Nanobody substitutions against a VapC family toxin

The target is a type II toxin-antitoxin system VapC family toxin from the DPANN group, possibly a single domain of it.

Target sequence: MSVNKIVIDTDIFIDYLRGWPNAKSFFEKIESTHIFFSAVTEAEILSGKECSKPERIKGAFEILSRGTKIPVDNRIAKFSGYLRRTYDVEVVSDAIIAATALVMKAKLITRNLKDFKKIKEISVEAPY

Starting nanobody, numbered sequentially along the chain: QVQLQESGGGLVQPGGSLRLSCAASGSISSRNDMGWYRQAPGKQREPVAISYYDGSTDYAEPVKGRFTISRDNAQNKVYLQMNSLKPEDTAVYYCWLFDRPTIRDSWGQGTQVTVSS

Here is the predicted structure of the unmutated complex.
């Protein structure tokens, strides 16, 4: 029923933008899948110094336009705090991304299984 | 804060082999990726190989089966074994490190690889 929803972690977008074939193949494979990403993921992508170049920032917005950006609203912020203290999530942005997946009832797609699999409330999968 | 130093470039005949090394120093987190990019004259810098912090790897299609990336985490070094070299592999090869916690790249100065008769 709702198992088609995925939230994509920052690292997958970065691998794509850097041209790594596994990431390119993943986005081709899911071309018809409804994808979500956190607003914090956009912030992390745009913080890369390569985004001072017009072609990189254009590429970033092009790939992000394939998905739905989820703002860090009050509900996600509260769940982020809960997940962080409950599972000792080291990085706040990871907690926000996990909370986004929780609120959206979506599977989290990430290469960072080590840090995210400990969070019992979410489903986590590596795409390559 | 991270400094990368490449070595091992040079002139080699088609079909030959080279091994590139890169030593990383400075403030290096445990969640970093290391890899190699290359840039031929007049072309954009392109990915070659990556060793993700979890030990898995990926390669650009033109080098698959010919190049092998490996790393020594104890010494903060990454290596690129380049076999069956072709003239098309001629480029400056750059060591690259991506620090995942800070979302920051670091680049070496590059080492020239020339494949020519």
């Amino acid at each position: 029923m709702s198992v088609n929803k995925i939230v994509i972690d920052t690292d997958i977008f970065i691998d794509y933008l850097r041209g790594w074939p596994n990431a390119k193949s993943f986005f081709e494979k899911i071309e018809s899948t409804h994808i979500f990403f956190s607003a914090v993921t956009e912030a992390e992508i745009l913080s890369g110094k390569e985004c001072s170049k017009p072609e990189r920032i254009k590429g970033a917005f092009e790939i992000l336009s394939r998905g739905t950006k989820i703002p860090v609203d009050n509900r996600i912020a509260k769940f982020s705090g809960y997940l962080r203290r409950t599972y000792d999530v080291e990085v706040v942005s990871d907690a926000i991304i996990a909370a986004t997946a929780l609120v959206m009832k979506a599977k989290l797609i990430t290469r960072n299984l080590k840090d995210f699999k400990k969070i019992k409330e979410i489903s986590v999968e590596a795409p390559y | 804060q991270v400094q990368l130093q490449e070595s091992g470039g040079g002139l080699v005949q088609p079909g030959g082999s080279l091994r590139l090394s890169c030593a990383a120093s400075g403030s290096i987190s445990s969640r970093n990726d290391m890899g190699w990019y290359r840039q031929a004259p007049g072309k954009q810098r392109e990915p070659v190989a990556i060793s993700y912090y979890d030990g898995s790897t990926d390669y650009a299609e033109p080098v698959k089966g010919r190049f092998t990336i490996s790393r020594d985490n104890a010494q903060n070094k990454v290596y690129l074994q380049m076999n069956s070299l072709k003239p098309e592999d001629t480029a400056v090869y750059y060591c690259w490190l991506f620090d995942r916690p800070t979302i920051r790249d670091s680049w070496g100065q590059g080492t020239q690889v020339t494949v020519s008769s």

All structures and outcomes here are computed, not measured, with each effect judged by comparing predicted interfaces.

The first trial changes the binder's tyrosine 59 to tryptophan and phenylalanine 98 to tyrosine, and predicted affinity is essentially unchanged. Either ring at CDR2 position 59 only grazes the target's Pro21. In CDR3, Tyr98 keeps the packing against target Ile14 and adds Arg18. The starting design remains the current lead.

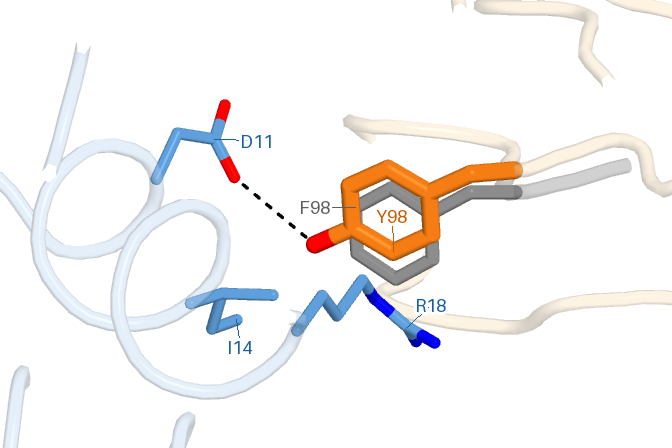
Phenylalanine 98 to tyrosine near target Asp11, Ile14 and Arg18, with the old side chain gray, the new one orange and target residues blue. Only one of the repeated predictions is pictured each time, with dashes for its possible hydrogen bonds; only those that persist from model to model count as bonds in the text.

Changing aspartate 58 to alanine and proline 101 to serine gives a poorer predicted binder. The binder's Asp58 hydrogen-bonds to both the side chain and backbone of target Asn22, which a methyl group cannot do. Neither residue at 101 makes steady contact, so the lost bonds are the likelier cause.

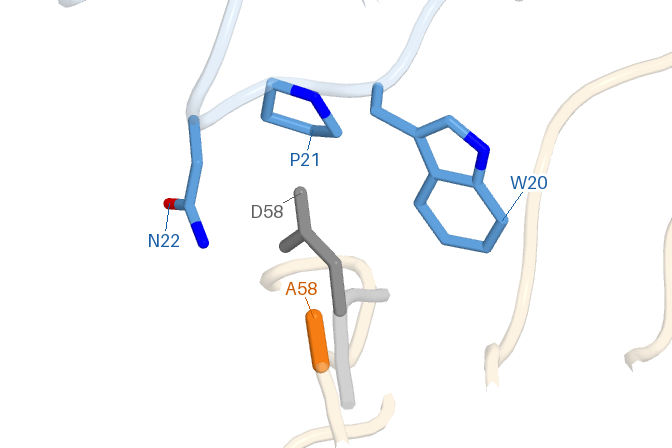
Aspartate 58 to alanine beside target Trp20, Pro21 and Asn22.

With threonine 57 to asparagine and aspartate 58 to threonine, the modelled interface deteriorates. The binder's Thr58 rests on target Trp20 and keeps one hydrogen bond to Asn22, but loses the one to its backbone. Position 57 gives up its faint touch on Asn22. A short hydroxyl side chain may only partly replace the carboxylate.

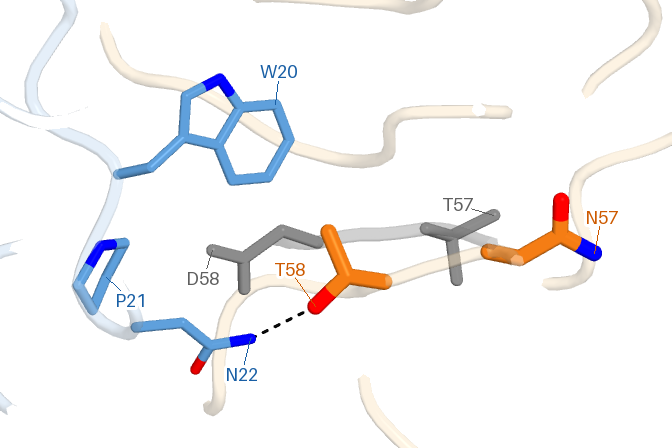
Threonine 57 to asparagine and aspartate 58 to threonine near target Trp20, Pro21 and Asn22.

Substituting arginine 100 to tyrosine and proline 101 to arginine increases predicted affinity. The binder's Arg100 formed salt bridges with target Asp11 and Asp15, whereas Tyr100 lies against Asp11 and Ile14 and hydrogen-bonds to Arg111. Binder Arg101 just reaches target Val91. A ring with a polar tip may suit this mixed surface better than a charge, though the two effects are not separated. This design becomes the current lead.

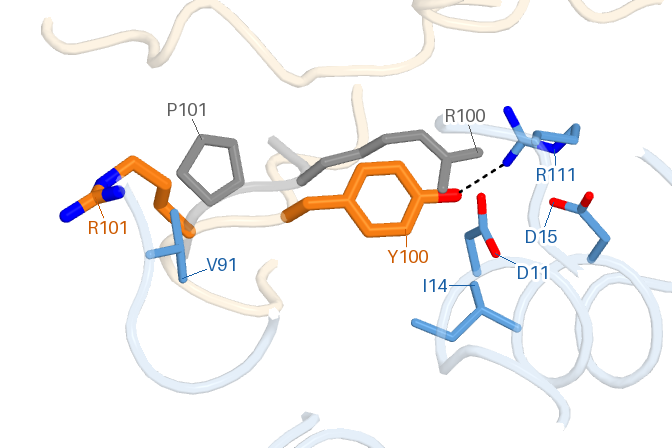
Arginine 100 to tyrosine and proline 101 to arginine among target Asp11, Ile14, Asp15, Val91 and Arg111.

Isoleucine 103 to arginine with arginine 104 to serine makes a much poorer predicted binder. The binder's Arg103 adds a salt bridge to target Glu44, which isoleucine only leaned on. Ser104, however, loses the arginine's hydrogen bond to the backbone of target Ser47 and its packing on Lys49. Those contacts may be worth more than the new bridge.

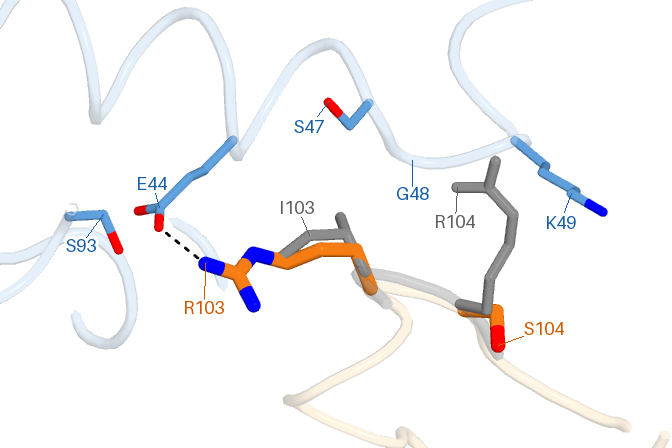
Isoleucine 103 to arginine and arginine 104 to serine near target Glu44, Ser47, Gly48, Lys49 and Ser93.

The pairing of tyrosine 52 to arginine and aspartate 58 to asparagine is expected to hurt. The binder's Arg52 turns packing against target Asp15 into a salt bridge, though it lies near the like-charged Arg111. Asn58 shifts onto target Trp20 and loses the bond to the Asn22 backbone, while framework Tyr37 and Pro47 come off Trp20.

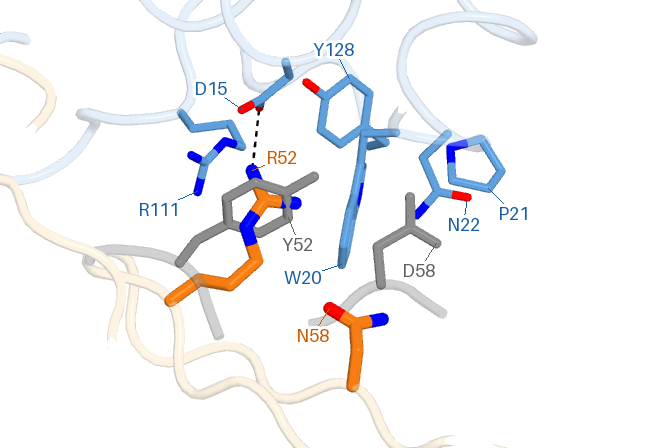
Tyrosine 52 to arginine and aspartate 58 to asparagine with target Asp15, Trp20, Pro21, Asn22, Arg111 and Tyr128.

Combining tyrosine 52 to arginine with isoleucine 103 to arginine improves the modelled interface. The pose shifts, and the binder's Arg103 now bridges target Asp9, Glu44 and Asp94, an acidic cluster well suited to a long cation. Binder Arg52 again pairs with target Asp15, and Arg31 in CDR1 trades target Asp94 for Glu90 and Asp115. Both arginines appeared in poorer designs, which suggests that their earlier partner substitutions were costly or that they work together. The current lead now carries both, along with Tyr100 and Arg101.

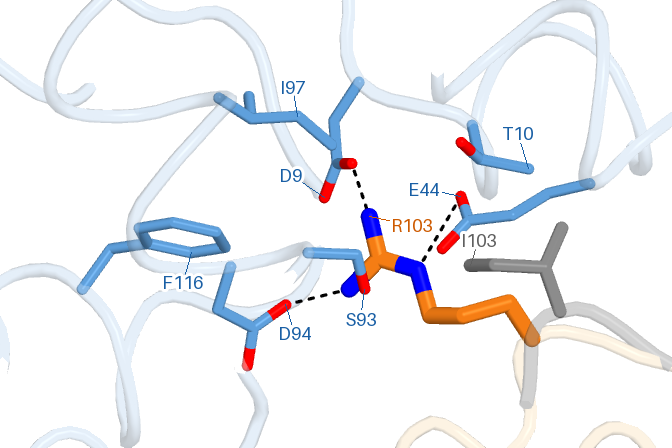
Isoleucine 103 to arginine, with the old binder laid onto the new pose, among target Asp9, Thr10, Glu44, Ser93, Asp94, Ile97 and Phe116.

Predicted affinity falls sharply with tyrosine 53 to arginine and arginine 104 to glutamate. The binder's Arg53 leaves target Lys114 for a salt bridge with Asp11, and Glu104 pairs with target Lys49, which the arginine only brushed in this pose. Two new salt bridges do not explain such a drop, although framework Tyr37 also loses its hydrogen bond to target Trp20.

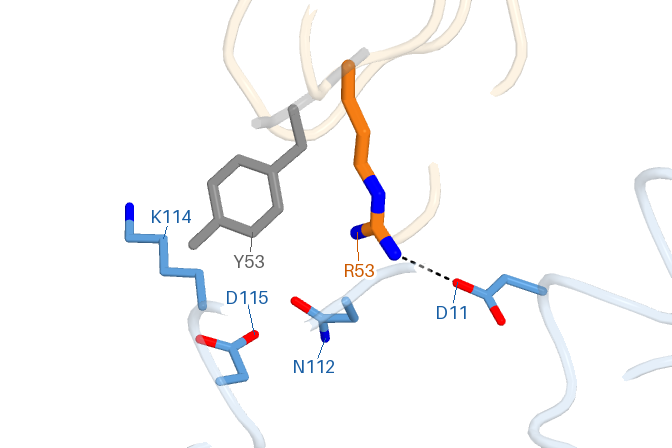
Tyrosine 53 to arginine near target Asp11, Asn112, Lys114 and Asp115.

Isoleucine 50 to lysine plus tyrosine 59 to serine yields a poorer predicted binder. The binder's Lys50 stays against target Trp20 and gains a salt bridge to Asp15, while position 59 remains marginal. One possibility is that burying a charge beside the indole, when binder Arg52 already serves Asp15, costs more than it returns.

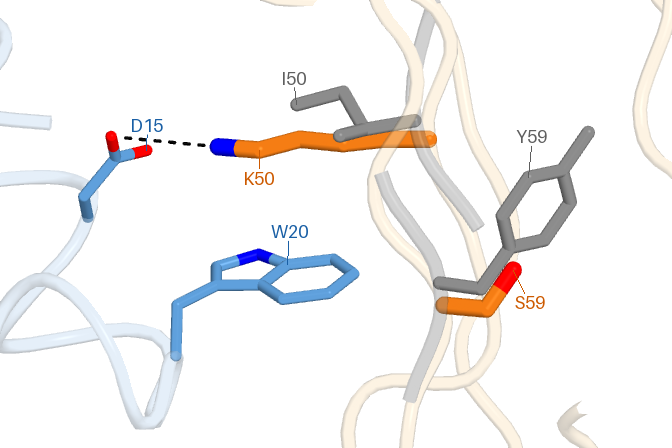
Isoleucine 50 to lysine and tyrosine 59 to serine by target Asp15 and Trp20.

The modelled interface deteriorates greatly on changing phenylalanine 98 to valine and tyrosine 100 to serine. These two CDR3 rings covered target Asp11, Ile14 and Asn112. The binder's Val98 merely grazes target Arg18, Ser100 has no lasting contact, and the pose moves. The small side chains probably leave this surface unfilled.

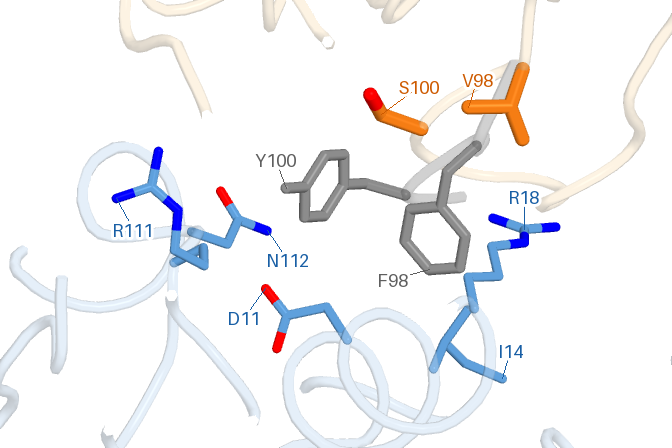
Phenylalanine 98 to valine and tyrosine 100 to serine near target Asp11, Ile14, Arg18, Arg111 and Asn112.

Arginine 31 to isoleucine with arginine 104 to tryptophan lowers predicted affinity. The binder's Ile31 exchanges salt bridges to target Glu90 and Asp115 for packing on Lys114, and Trp104 settles against target Lys49. Either substitution could be responsible.

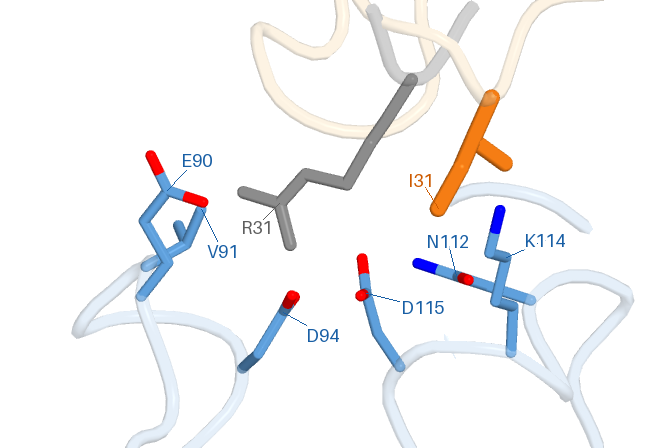
Arginine 31 to isoleucine near target Glu90, Val91, Asp94, Asn112, Lys114 and Asp115.

Changing arginine 52 to asparagine and aspartate 54 to glutamate is expected to hurt badly. The binder's Asn52 hydrogen-bonds to target Arg111 but gives up the bridge to Asp15, while Glu54 preserves the aspartate's bridge to Arg111. The pose shifts and binder Asp33 ends up near the like-charged Asp15, suggesting that Arg52 helps offset this acidic spot.

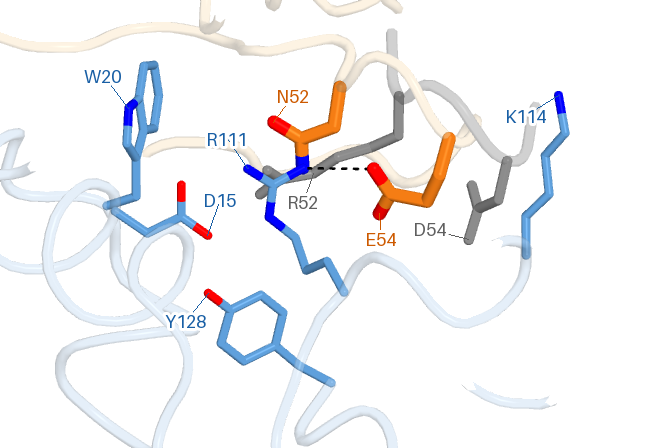
Arginine 52 to asparagine and aspartate 54 to glutamate with target Asp15, Trp20, Arg111, Lys114 and Tyr128.

A far poorer predicted binder results from isoleucine 50 to methionine and aspartate 58 to leucine. Both new side chains still lie on target Trp20, but leucine cannot hydrogen-bond to Asn22. The binder's Asp54 and Ser56 also let go of target Arg111, so the disturbance seems to spread along CDR2.

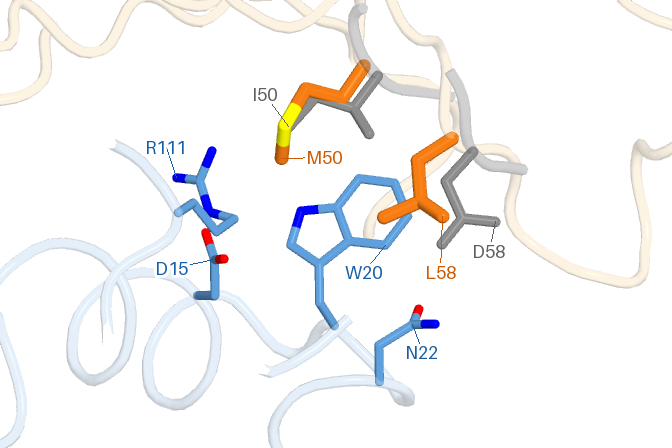
Isoleucine 50 to methionine and aspartate 58 to leucine near target Asp15, Trp20, Asn22 and Arg111.

With tyrosine 100 to histidine and aspartate 105 to glycine, predicted affinity drops steeply. The binder's smaller His100 keeps target Asp11 but loses Asn112, and Gly105 removes the salt bridge to target Arg18. Framework Arg45 also loses its bridge to target Glu50. Added flexibility from the glycine may contribute.

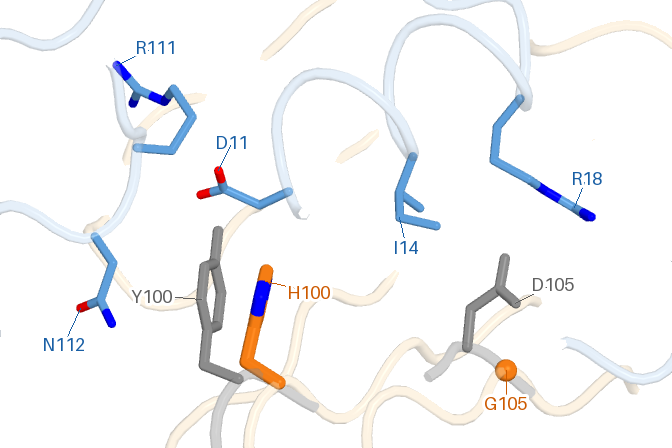
Tyrosine 100 to histidine and aspartate 105 to glycine among target Asp11, Ile14, Arg18, Arg111 and Asn112.

Arginine 31 to leucine and tryptophan 96 to leucine leave the modelled interface about as good as before, and the current lead stays. The binder's Leu31 drops both salt bridges and rests on target Lys114, and Leu96 loses only light touches on target Ile14, Asp15 and Arg18. The bridges from position 31 therefore look dispensable, which points toward Trp104 in the earlier isoleucine 31 trial.

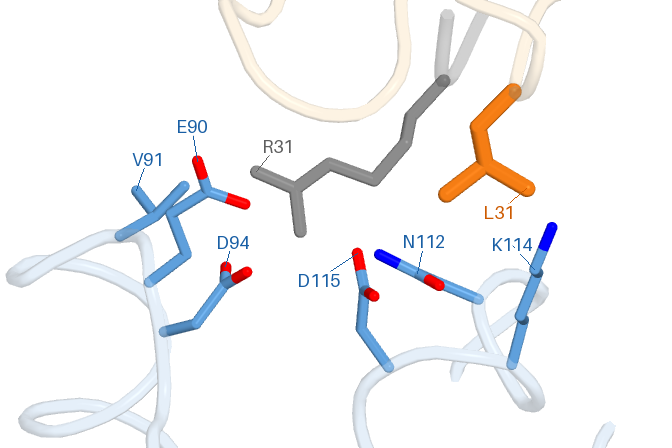
Arginine 31 to leucine beside target Glu90, Val91, Asp94, Asn112, Lys114 and Asp115.

Substituting arginine 52 to phenylalanine and phenylalanine 98 to valine greatly reduces predicted affinity. The binder's Phe52 touches target Asp15 and Arg111 but offers no countercharge, and Val98 leaves target Asp11 and Ile14 for Arg18. The pose shifts, as it did in the earlier trials that removed either residue from this lead.

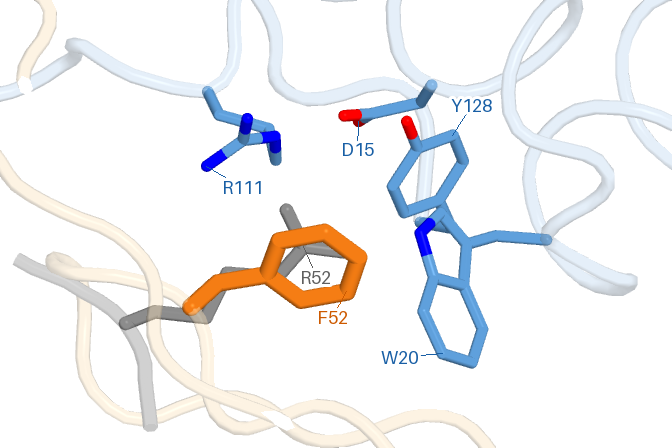
Arginine 52 to phenylalanine with target Asp15, Trp20, Arg111 and Tyr128.

Aspartate 58 to phenylalanine with tyrosine 100 to aspartate is expected to do substantial harm. The binder's Phe58 retains packing on target Trp20 without the hydrogen bond to Asn22. Asp100 loses the ring's contacts and sits near target Asp115, where repulsion is likely. Binder Arg52 also parts from target Asp15.

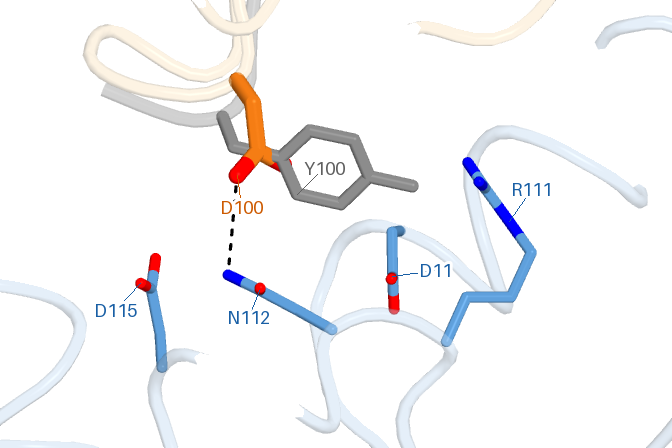
Tyrosine 100 to aspartate near target Asp11, Arg111, Asn112 and Asp115.

Changing arginine 31 to glutamine and tyrosine 53 to leucine makes little difference to predicted affinity, so neither is kept. The binder's Gln31 only skims target Lys114 and Asp115, and Leu53 loses the tyrosine's packing and backbone hydrogen bond with Lys114. This edge of the interface appears tolerant.

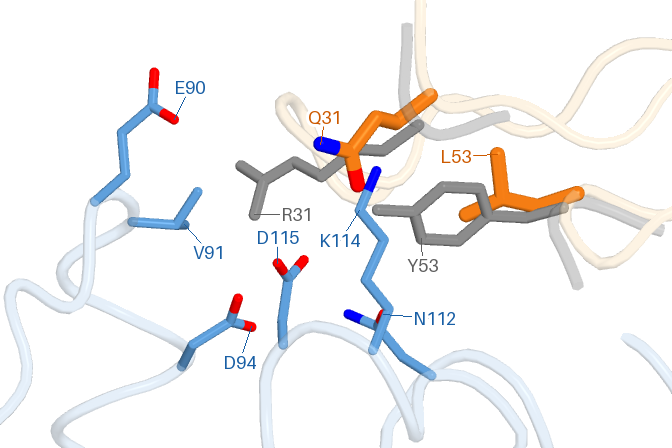
Arginine 31 to glutamine and tyrosine 53 to leucine near target Glu90, Val91, Asp94, Asn112, Lys114 and Asp115.

The best design overall carries tyrosine 52 to arginine, arginine 100 to tyrosine, proline 101 to arginine and isoleucine 103 to arginine. It is a far better predicted binder than the start, and its interface is modelled with confidence.

Final sequence: QVQLQESGGGLVQPGGSLRLSCAASGSISSRNDMGWYRQAPGKQREPVAISRYDGSTDYAEPVKGRFTISRDNAQNKVYLQMNSLKPEDTAVYYCWLFDYRTRRDSWGQGTQVTVSS

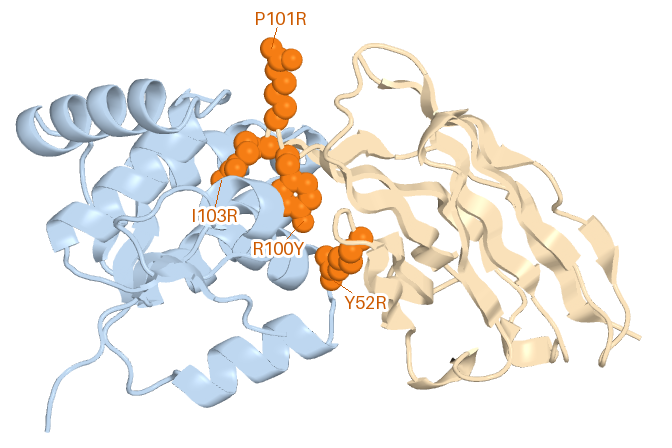
The final complex, with the target pale blue, the binder pale orange and side chains that differ from the start as orange spheres.

Since every trial paired two substitutions, preferences at single positions are inferences. The predictions favor arginines that reach the target's acidic groups: binder position 103 into Asp9, Glu44 and Asp94, position 52 to Asp15, and perhaps position 101 to Glu90. They favor large aromatic rings at binder 98 and 100, covering target Asp11, Ile14 and Asn112. Around target Trp20, they favor keeping binder Ile50 and framework Tyr37 and Pro47, with Asp58 bonding to target Asn22. Binder Asp54 and Asp105 supply the acidic partners for target Arg111 and Arg18.

The predictions disfavor shrinking the two rings, placing an acid at binder 100, or replacing Arg52, Asp58 or Arg104, although the few contacts of Arg104 do not explain its apparent value. Binder positions 31, 53, 59 and 96 each tolerate some change. An extra salt bridge is not enough in itself, since several poorer predicted binders gain one.